Scientist: What surface of the target does this minibinder cover?

Colleague: A largely hydrophobic patch on an alpha/beta domain hydrolase, formed by a helical face rich in leucine and phenylalanine and a neighbouring site lined with methionines and loop residues. All the structures and binding changes here are computed by a model rather than measured.

Scientist: The target sequence is: MFIKVNNINLFYEVKGEGQPLIMVHGNSEDHSIFLEASEVLKEYYKVYLIDSRSHGQSEKVKELHYDDMANDVVAFIEELDLKDVVYFGFSDGGIIGLLTALKTDRISRLFPCGANLTPNGMSTKIKILIKLFYFFSRNDKMKLMLNEPNIKPESLKAINIPVTVIVGENDLVSSEETQQIVDNIPNAKLRKVSGGGHASYVVHKTVIADIILEESCKREE

The binder starts as: MIRMITKLLKVLRRISDDDDDDDVDDLKDEFSDLSDDDAEAVMEIVRFFKNNPKILRAFKRFFR

This is the structural model for those sequences.
């Protein structure tokens, strides 16, 4: 399905009934990473799988900025008149989720997964590889990760909803920035995934569905 | 993205283990899940390191 928001066409899939759950993928991915998890979650939620601008089937834009991507989610929520939204975002989608929660009161629970606050929240070795690839490709998705986000930790104090911050035990995101997210959000808790890397428990997996259901009290922990 | 970065790192480490292997076509198959532009960028990186052995050795030391 397509929806026009902020003068661009976004692709999304929708399945299930009930309370809205929005799921947003990471850098250079699309909604398909959540197909397995969404088959579980559709029994409990009306699940919206969004392709961010310049990803999947959504319209390509010239310049990528997390703030514009967050504004797209806000406009999506408003156009569909969604309320009491549960939001799950992986990597870039987690960053977008933090920014979106600062822009609207329609999100009632937030799951930022593998999110960072600054480019320095990525390991030095990963940043070097992204810089190398950017030098040869000039891929705007790489440029995005090298220059953004720039979220001040204290700004997160305005997020008053329940938040479960999710990271893998062996994630590429710094534990310092993860702790800053947890410490600055009044109703935050940290969920570490044992044995998890950055994407290994998310992409084409059902583990994140179990976490969402447990934390939302829709399934026994 | 992380899958692509991880594959690139593995390929660059393997170049150091190859004895004069310049079969670029075999390496391209490992990146078949990328867009054409991204796959070409990967192959440009591979060619850059093959043509600059000192840089490749420094890279391998850093990424041990």
């Amino acid at each position: 399905m397509f929806i026009k928001v902020n003068n661009i066409n976004l692709f999304y899939e929708v399945k299930g009934e009930g309370q809205p759950l929005i799921m947003v993928h990471g850098n250079s991915e699309d909604h398909s990473i959540f197909l397995e998890a969404s088959e579980v979650l559709k029994e409990y939620y009306k699940v919206y799988l969004i392709d961010s601008r310049s990803h999947g089937q959504s319209e390509k834009v010239k310049e990528l900025h997390y703030d514009d991507m967050a504004n797209d989610v806000v406009a999506f929520i408003e156009e569909l008149d969604l309320k009491d939204v549960v939001y799950f975002g992986f990597s870039d989608g987690g960053i977008i989720g933090l920014l979106t929660a600062l822009k609207t009161d329609r999100i009632s629970r937030l799951f930022p997964c593998g999110a960072n606050l600054t480019p320095n929240g990525m390991s030095t070795k990963i940043k070097i590889l992204i810089k190398l690839f950017y030098f040869f490709s000039r891929n705007d998705k790489m440029k995005l990760m090298l220059n953004e986000p720039n979220i001040k930790p204290e700004s997160l104090k305005a997020i008053n909803i329940p938040v479960t911050v999710i990271v893998g035990e062996n994630d590429l995101v710094s534990s310092e920035e993860t702790q800053q997210i947890v410490d600055n959000i009044p109703n935050a808790k940290l969920r570490k995934v044992s044995g998890g890397g950055h994407a290994s428990y998310v992409v084409h997996k059902t583990v994140i569905a179990d976490i969402i259901l447990e934390e939302s009290c829709k399934r026994e922990e | 993205m992380i899958r692509m970065i991880t594959k690139l790192l593995k390929v660059l480490r393997r170049i150091s283990d190859d004895d004069d292997d310049d079969d670029v076509d075999d390496l391209k198959d490992e990146f078949s899940d990328l867009s054409d532009d991204d796959a070409e960028a990967v192959m440009e990186i591979v060619r850059f390191f093959k043509n600059n052995p000192k840089i490749l050795r420094a890279f391998k030391r850093f990424f041990r």

Is binding diminished in the mutant with methionine in place of the binder's Ile45?

Colleague: No, predicted binding is enhanced, and this becomes the parent sequence. Both side chains reach from helix 3 to target Leu132, Phe133 and Phe136, so the contacts alone don't explain the gain. Flexible, unbranched methionine may fit between them more comfortably.

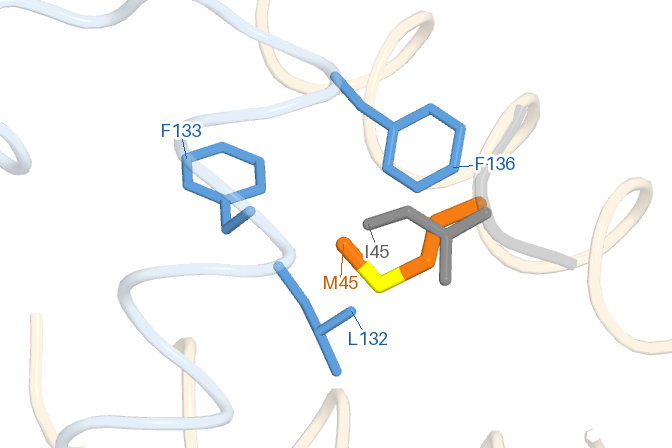
Methionine in place of Ile45, with the old side chain gray, the new one orange, and target Leu132, Phe133 and Phe136 blue. Throughout, dashed lines are the polar contacts of just the one model drawn; the text goes by what most predictions agree on, which may be fewer bonds.

Scientist: Is the interaction likely to be reinforced by leucine in place of Met1, glutamine of Asp38, asparagine of Ala41 and tryptophan of Met45?

Colleague: No, it is predicted to be badly undermined, with no reliable placement of the binder. In the parent sequence, Met1 nestles against target Met142 and Met145, and Asp38 hydrogen-bonds to target Asn139. Those contacts may suffer, or tryptophan may be too bulky; the effects can't be separated.

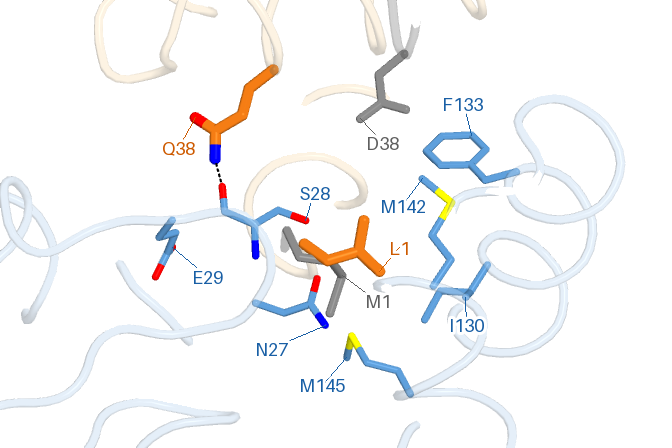
Leucine in place of Met1 and glutamine in place of Asp38, with target Asn27, Phe133, Met142 and Met145.

Scientist: Consider glutamine in place of Ala41 alone. Does it raise, lower or preserve binding?

Colleague: It lowers predicted binding sharply. This helix 3 alanine sits against target Phe136 and Ser137, and with glutamine no dependable complex emerges. There is probably little room for a longer side chain.

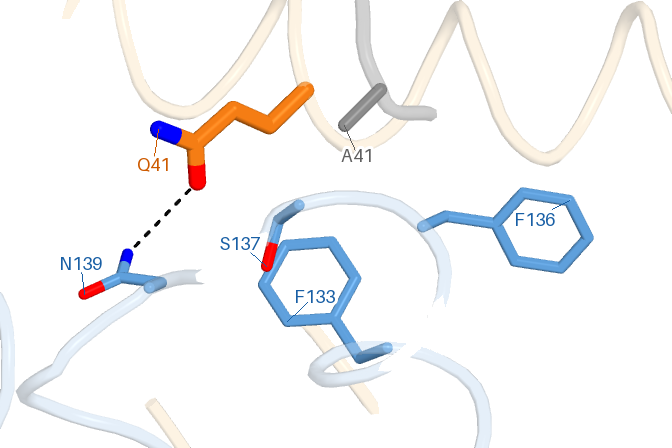
Glutamine in place of Ala41, with target Phe133, Phe136, Ser137 and Asn139.

Scientist: Is binding diminished with phenylalanine in place of Met1, asparagine of Ala41 and tyrosine of Phe62?

Colleague: Yes, modelled binding is diminished. Phenylalanine keeps methionine's contacts and adds target Leu129 and Phe133, while tyrosine keeps the old ring's partners. Asparagine loses alanine's contact with target Phe136, making position 41 a plausible but unproven cause.

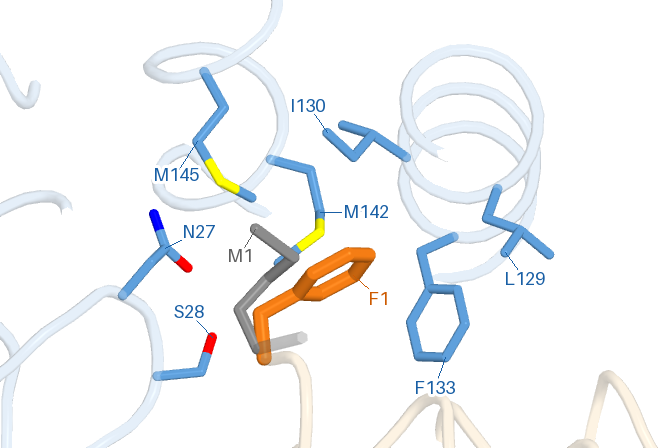
Phenylalanine in place of Met1, with target Leu129, Phe133, Met142 and Met145.

Scientist: Is the interaction reinforced by valine in place of Met1, tyrosine of Ile5, lysine of Asp38 and tyrosine of Phe59?

Colleague: No, it is expected to be severely undermined, and the binder's position becomes uncertain. Binder Ile5 and Phe59 normally touch target Leu129, a greasy partner that may suit hydroxyl groups poorly. Valine also shortens the first side chain, and lysine reverses a charge near target Asn139.

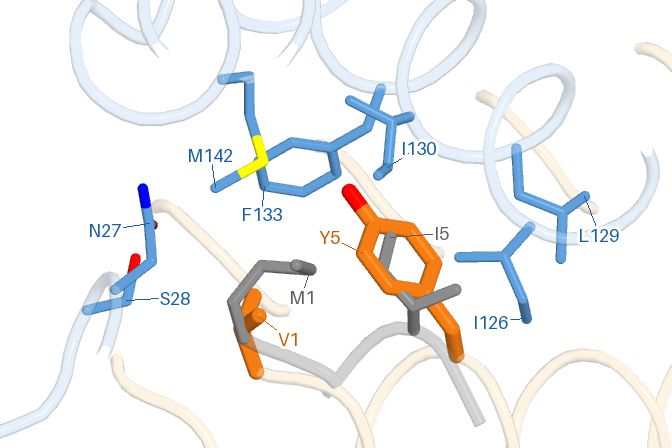
Valine in place of Met1 and tyrosine in place of Ile5, with target Asn27, Leu129, Ile130 and Met142.

Scientist: Consider threonine in place of Met1, tyrosine of Asp38, tryptophan of Met45 and aspartate of Arg64. What happens to binding?

Colleague: It drops steeply in the prediction, leaving no trustworthy arrangement. Binder Arg64 has no lasting target contact, so suspicion falls on the others. Threonine lacks methionine's hydrophobic reach, and two large rings may crowd target Phe133.

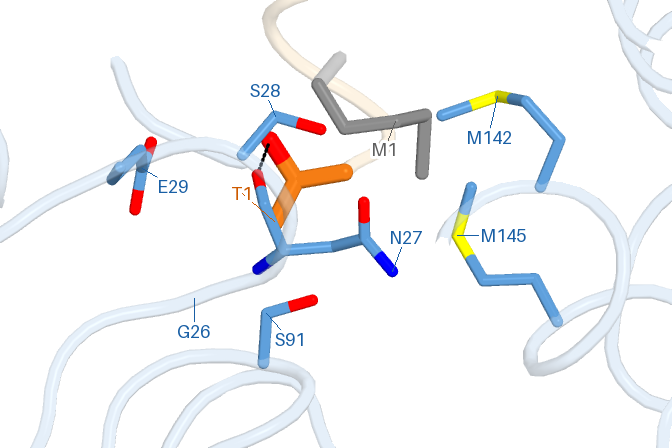
Threonine in place of Met1, with target Asn27, Met142 and Met145.

Scientist: Is binding diminished with glycine in place of Asp38, glutamine of Glu44, valine of Phe48 and glutamine of Phe63?

Colleague: Yes, greatly, according to the model, which can't place this mutant reliably. Binder Phe48 normally covers target Phe136, and binder Phe63 covers target Lys125, Ile128 and Leu129. Removing both rings probably costs packing, while glycine may loosen helix 3.

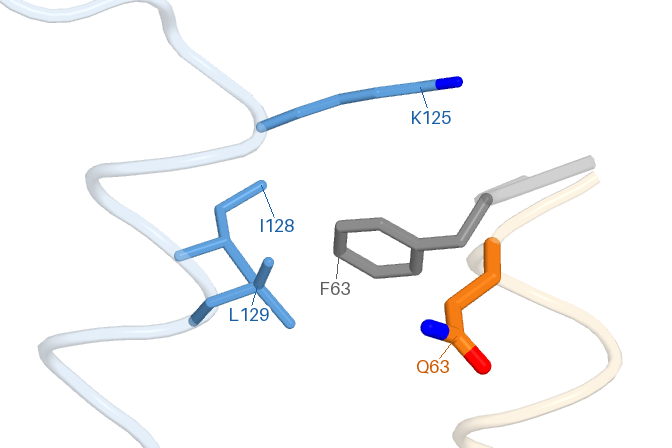
Glutamine in place of Phe63, with target Lys125, Ile128 and Leu129.

Scientist: Is the interaction likely to be reinforced by tyrosine in place of Phe62 alone?

Colleague: No, it is predicted to stay about as it is, so the parent sequence stands. Either ring on helix 4 lies against target Lys125 and Ile128. The hydrogen bond to that lysine uses the binder's backbone, so the hydroxyl apparently adds little.

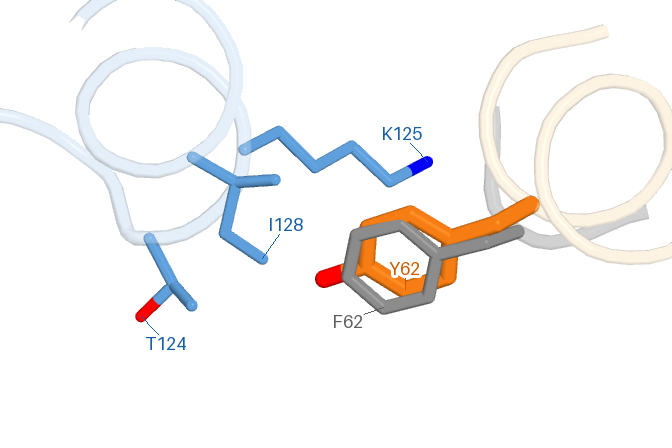
Tyrosine in place of Phe62, with target Thr124, Lys125 and Ile128.

Scientist: Take serine in place of Met1, glycine of Ile2 and serine of Asp38. Do they raise, lower or preserve binding?

Colleague: They lower computed binding drastically, and no clear docking remains. Binder Ile2 ordinarily rests on target Leu172 and His198, beside the site filled by binder Met1. Such small replacements probably leave both spots unfilled.

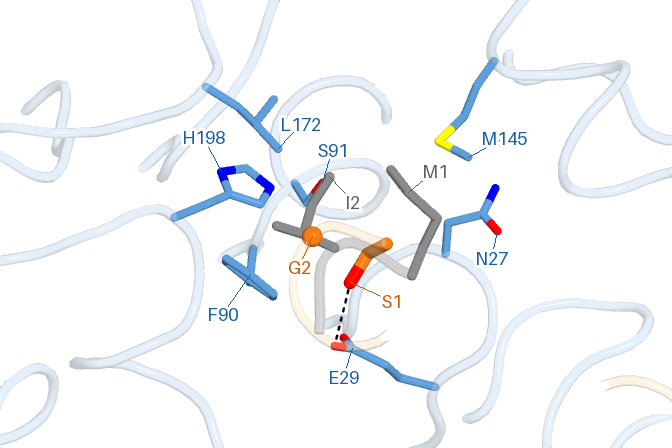
Serine in place of Met1 and glycine in place of Ile2, with target Asn27, Met145, Leu172 and His198.

Scientist: Is binding diminished with lysine in place of Glu44?

Colleague: No, predicted binding is about the same, and the mutation isn't kept. Glutamate only grazes target Phe136, whereas lysine lies against it, though binder Met45 loses touch with target Phe133. The sign of the charge seems to matter little here.

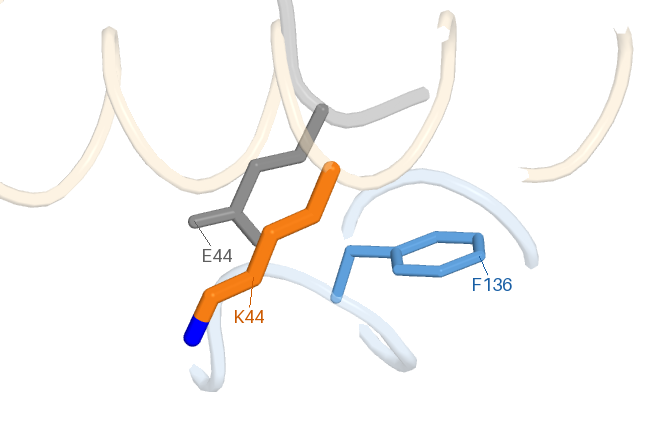
Lysine in place of Glu44, with target Phe136.

Scientist: Is the interaction reinforced by asparagine in place of Met1, aspartate of Ile2, tyrosine of Leu9 and tryptophan of Val42?

Colleague: No, the model has it heavily undermined, with no convincing bound position. The first two mutations put polar groups into hydrophobic contacts. The others enlarge side chains that already meet target Leu129 and Phe133, respectively, so crowding may contribute.

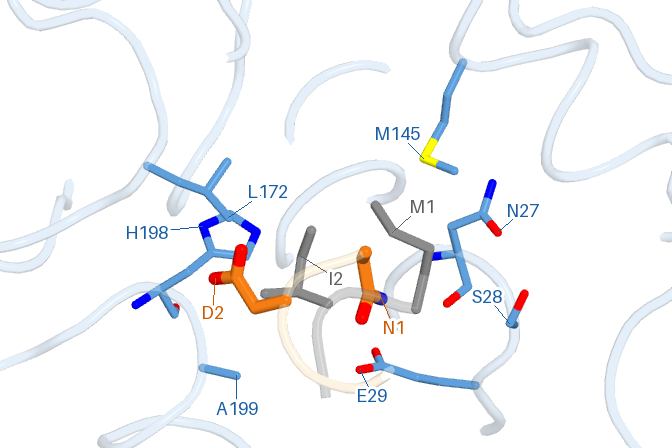
Asparagine in place of Met1 and aspartate in place of Ile2, overlaid on the parent sequence's pose, with target Asn27, Met145, Leu172 and His198.

Scientist: Consider lysine in place of Leu9, arginine of both Glu44 and Met45, and valine of Phe59. How does binding respond?

Colleague: It is predicted to fall a long way, and the complex is unresolved. Binder Leu9 and Phe59 normally share target Leu129, while binder Met45 lies among hydrophobic side chains. Burying charges at positions 9 and 45 would plausibly be costly.

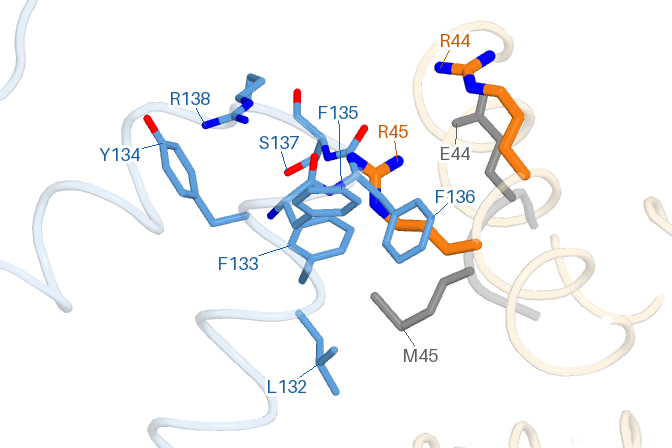
Arginine in place of both Met45 and Glu44, overlaid on the parent sequence's pose, with target Leu132, Phe133 and Phe136.

Scientist: Is binding diminished with phenylalanine in place of Met1, methionine of Val42, arginine of Glu44 and tyrosine of Phe63?

Colleague: No, modelled binding is enhanced, and all four enter the parent sequence. Binder Phe1 and Met42 keep their predecessors' contacts. Arginine lies along target Phe136 and hydrogen-bonds to its backbone, while tyrosine gives up target Ile128 but bonds to the backbone of target Lys125. These new bonds may help, though no mutation is isolated.

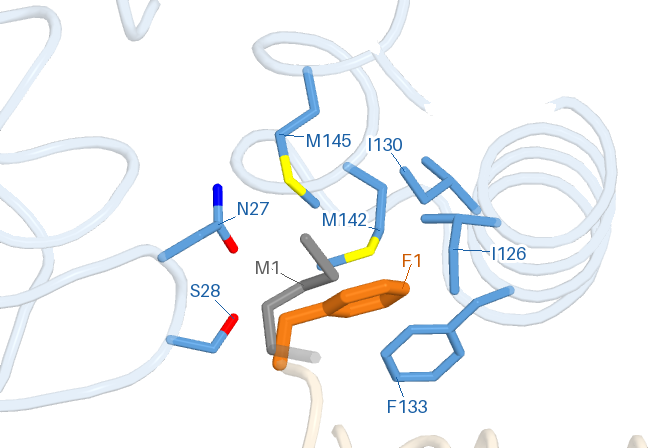
Phenylalanine in place of Met1, with target Asn27, Ile130, Met142 and Met145.

Scientist: Is the interaction likely to be reinforced by methionine in place of Ala41, aspartate of Phe62 and leucine of Tyr63?

Colleague: No, it is expected to be much weaker. Aspartate loses the contact with target Ile128, and leucine loses both target Leu129 and tyrosine's hydrogen bond. Methionine keeps alanine's partners, but binder Asp38 no longer bonds to target Asn139. Both helices may share the blame.

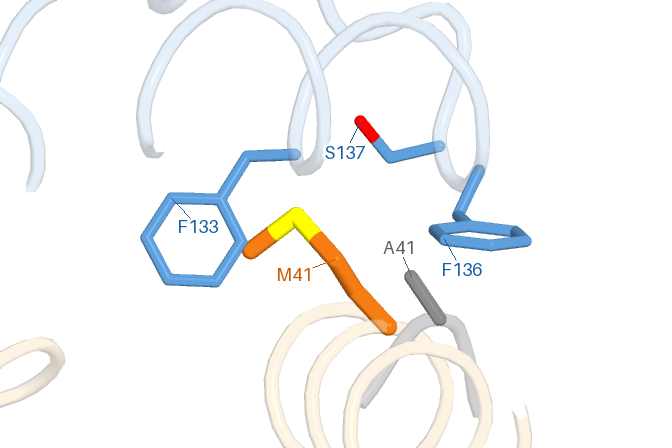
Methionine in place of Ala41, with target Phe133, Phe136 and Ser137.

Scientist: Consider lysine in place of Ile2, phenylalanine of Ala41, glutamine of Phe62 and tryptophan of Tyr63. Is binding raised, lowered or preserved?

Colleague: Greatly lowered in the prediction, with no credible pose to inspect. Possible causes include a charge where isoleucine met target His198, a ring crowding target Ser137, and disturbed aromatic packing along target Lys125.

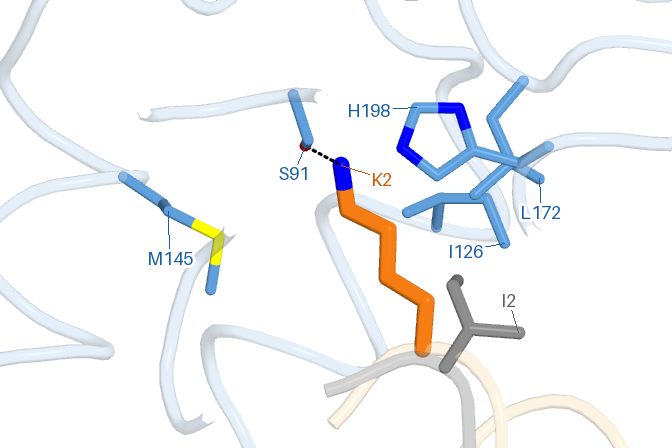
Lysine in place of Ile2, with target Ile126, Leu172 and His198.

Scientist: Is binding diminished with histidine in place of Phe1?

Colleague: Yes, computed binding is severely diminished, and the binder finds no definite position. Phenylalanine sits among target Ile130, Met142 and Met145, its backbone bonded to that of target Asn27. Histidine could offer the same backbone, so its smaller, more polar ring is the likely problem.

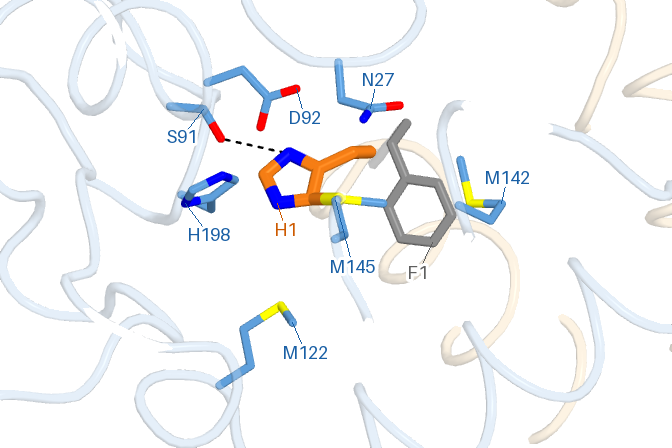
Histidine in place of Phe1, with target Asn27, Met142, Met145 and His198.

Scientist: Is the interaction reinforced by alanine in place of Ile5, phenylalanine of Arg13 and tyrosine of Phe62?

Colleague: Yes, it is predicted to be reinforced, and all three are kept. Alanine only brushes target Leu129, where isoleucine packed, but binder Phe1 now reaches target Leu129 and Phe133, and binder Leu8 also meets that ring. A smaller residue may let helix 1 settle differently. Position 13 has no steady target contact either way, and tyrosine was neutral alone earlier, so the credit remains uncertain.

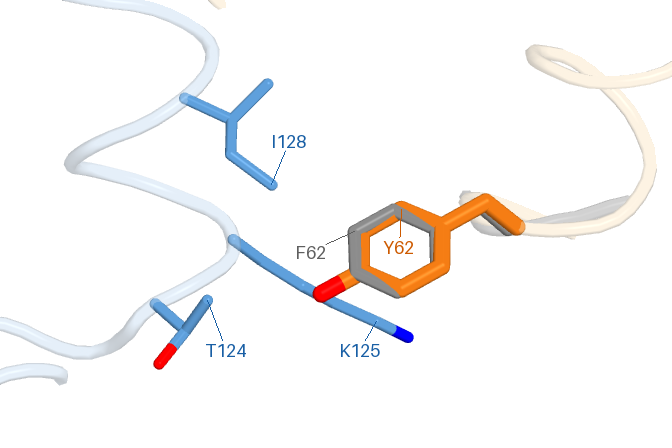
Tyrosine in place of Phe62, with target Thr124, Lys125 and Ile128.

Scientist: Which design is best overall?

Colleague: That last mutant, predicted to bind far better than the starting design: FIRMATKLLKVLFRISDDDDDDDVDDLKDEFSDLSDDDAEAMMRMVRFFKNNPKILRAFKRYYR

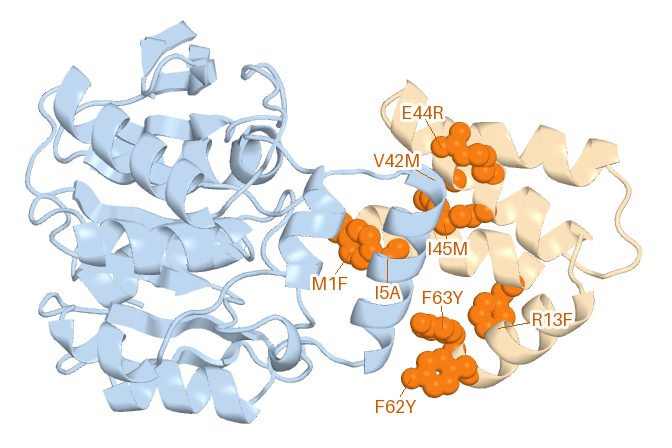
The whole final complex, with the target pale blue, the binder pale orange, and side chains that differ from the start as orange spheres.

Scientist: So what does this target want from a binder?

Colleague: The predictions favor phenylalanine or methionine at binder position 1, against target Met142 and Met145, with hydrophobic isoleucine next door. On helix 3, they favor methionine at 45 against target Leu132, Phe133 and Phe136, a small alanine at 41, and an aspartate retained at 38 for target Asn139. On helix 4, they favor phenylalanine or tyrosine at 62 and 63, along target Lys125. Binder Arg44 and Tyr63 add hydrogen bonds to the target's backbone, although, like Ala5 and Met42, they show a benefit only in combination.

The clearest things to avoid are histidine at position 1 and glutamine at 41, each damaging alone in the model; indeed, every mutant that enlarges 41 fares worse. Combined mutations also argue, less directly, against short or polar residues at 1 and 2, charge or tryptophan at 45, and stripping away the rings that cover the target's hydrophobic helix.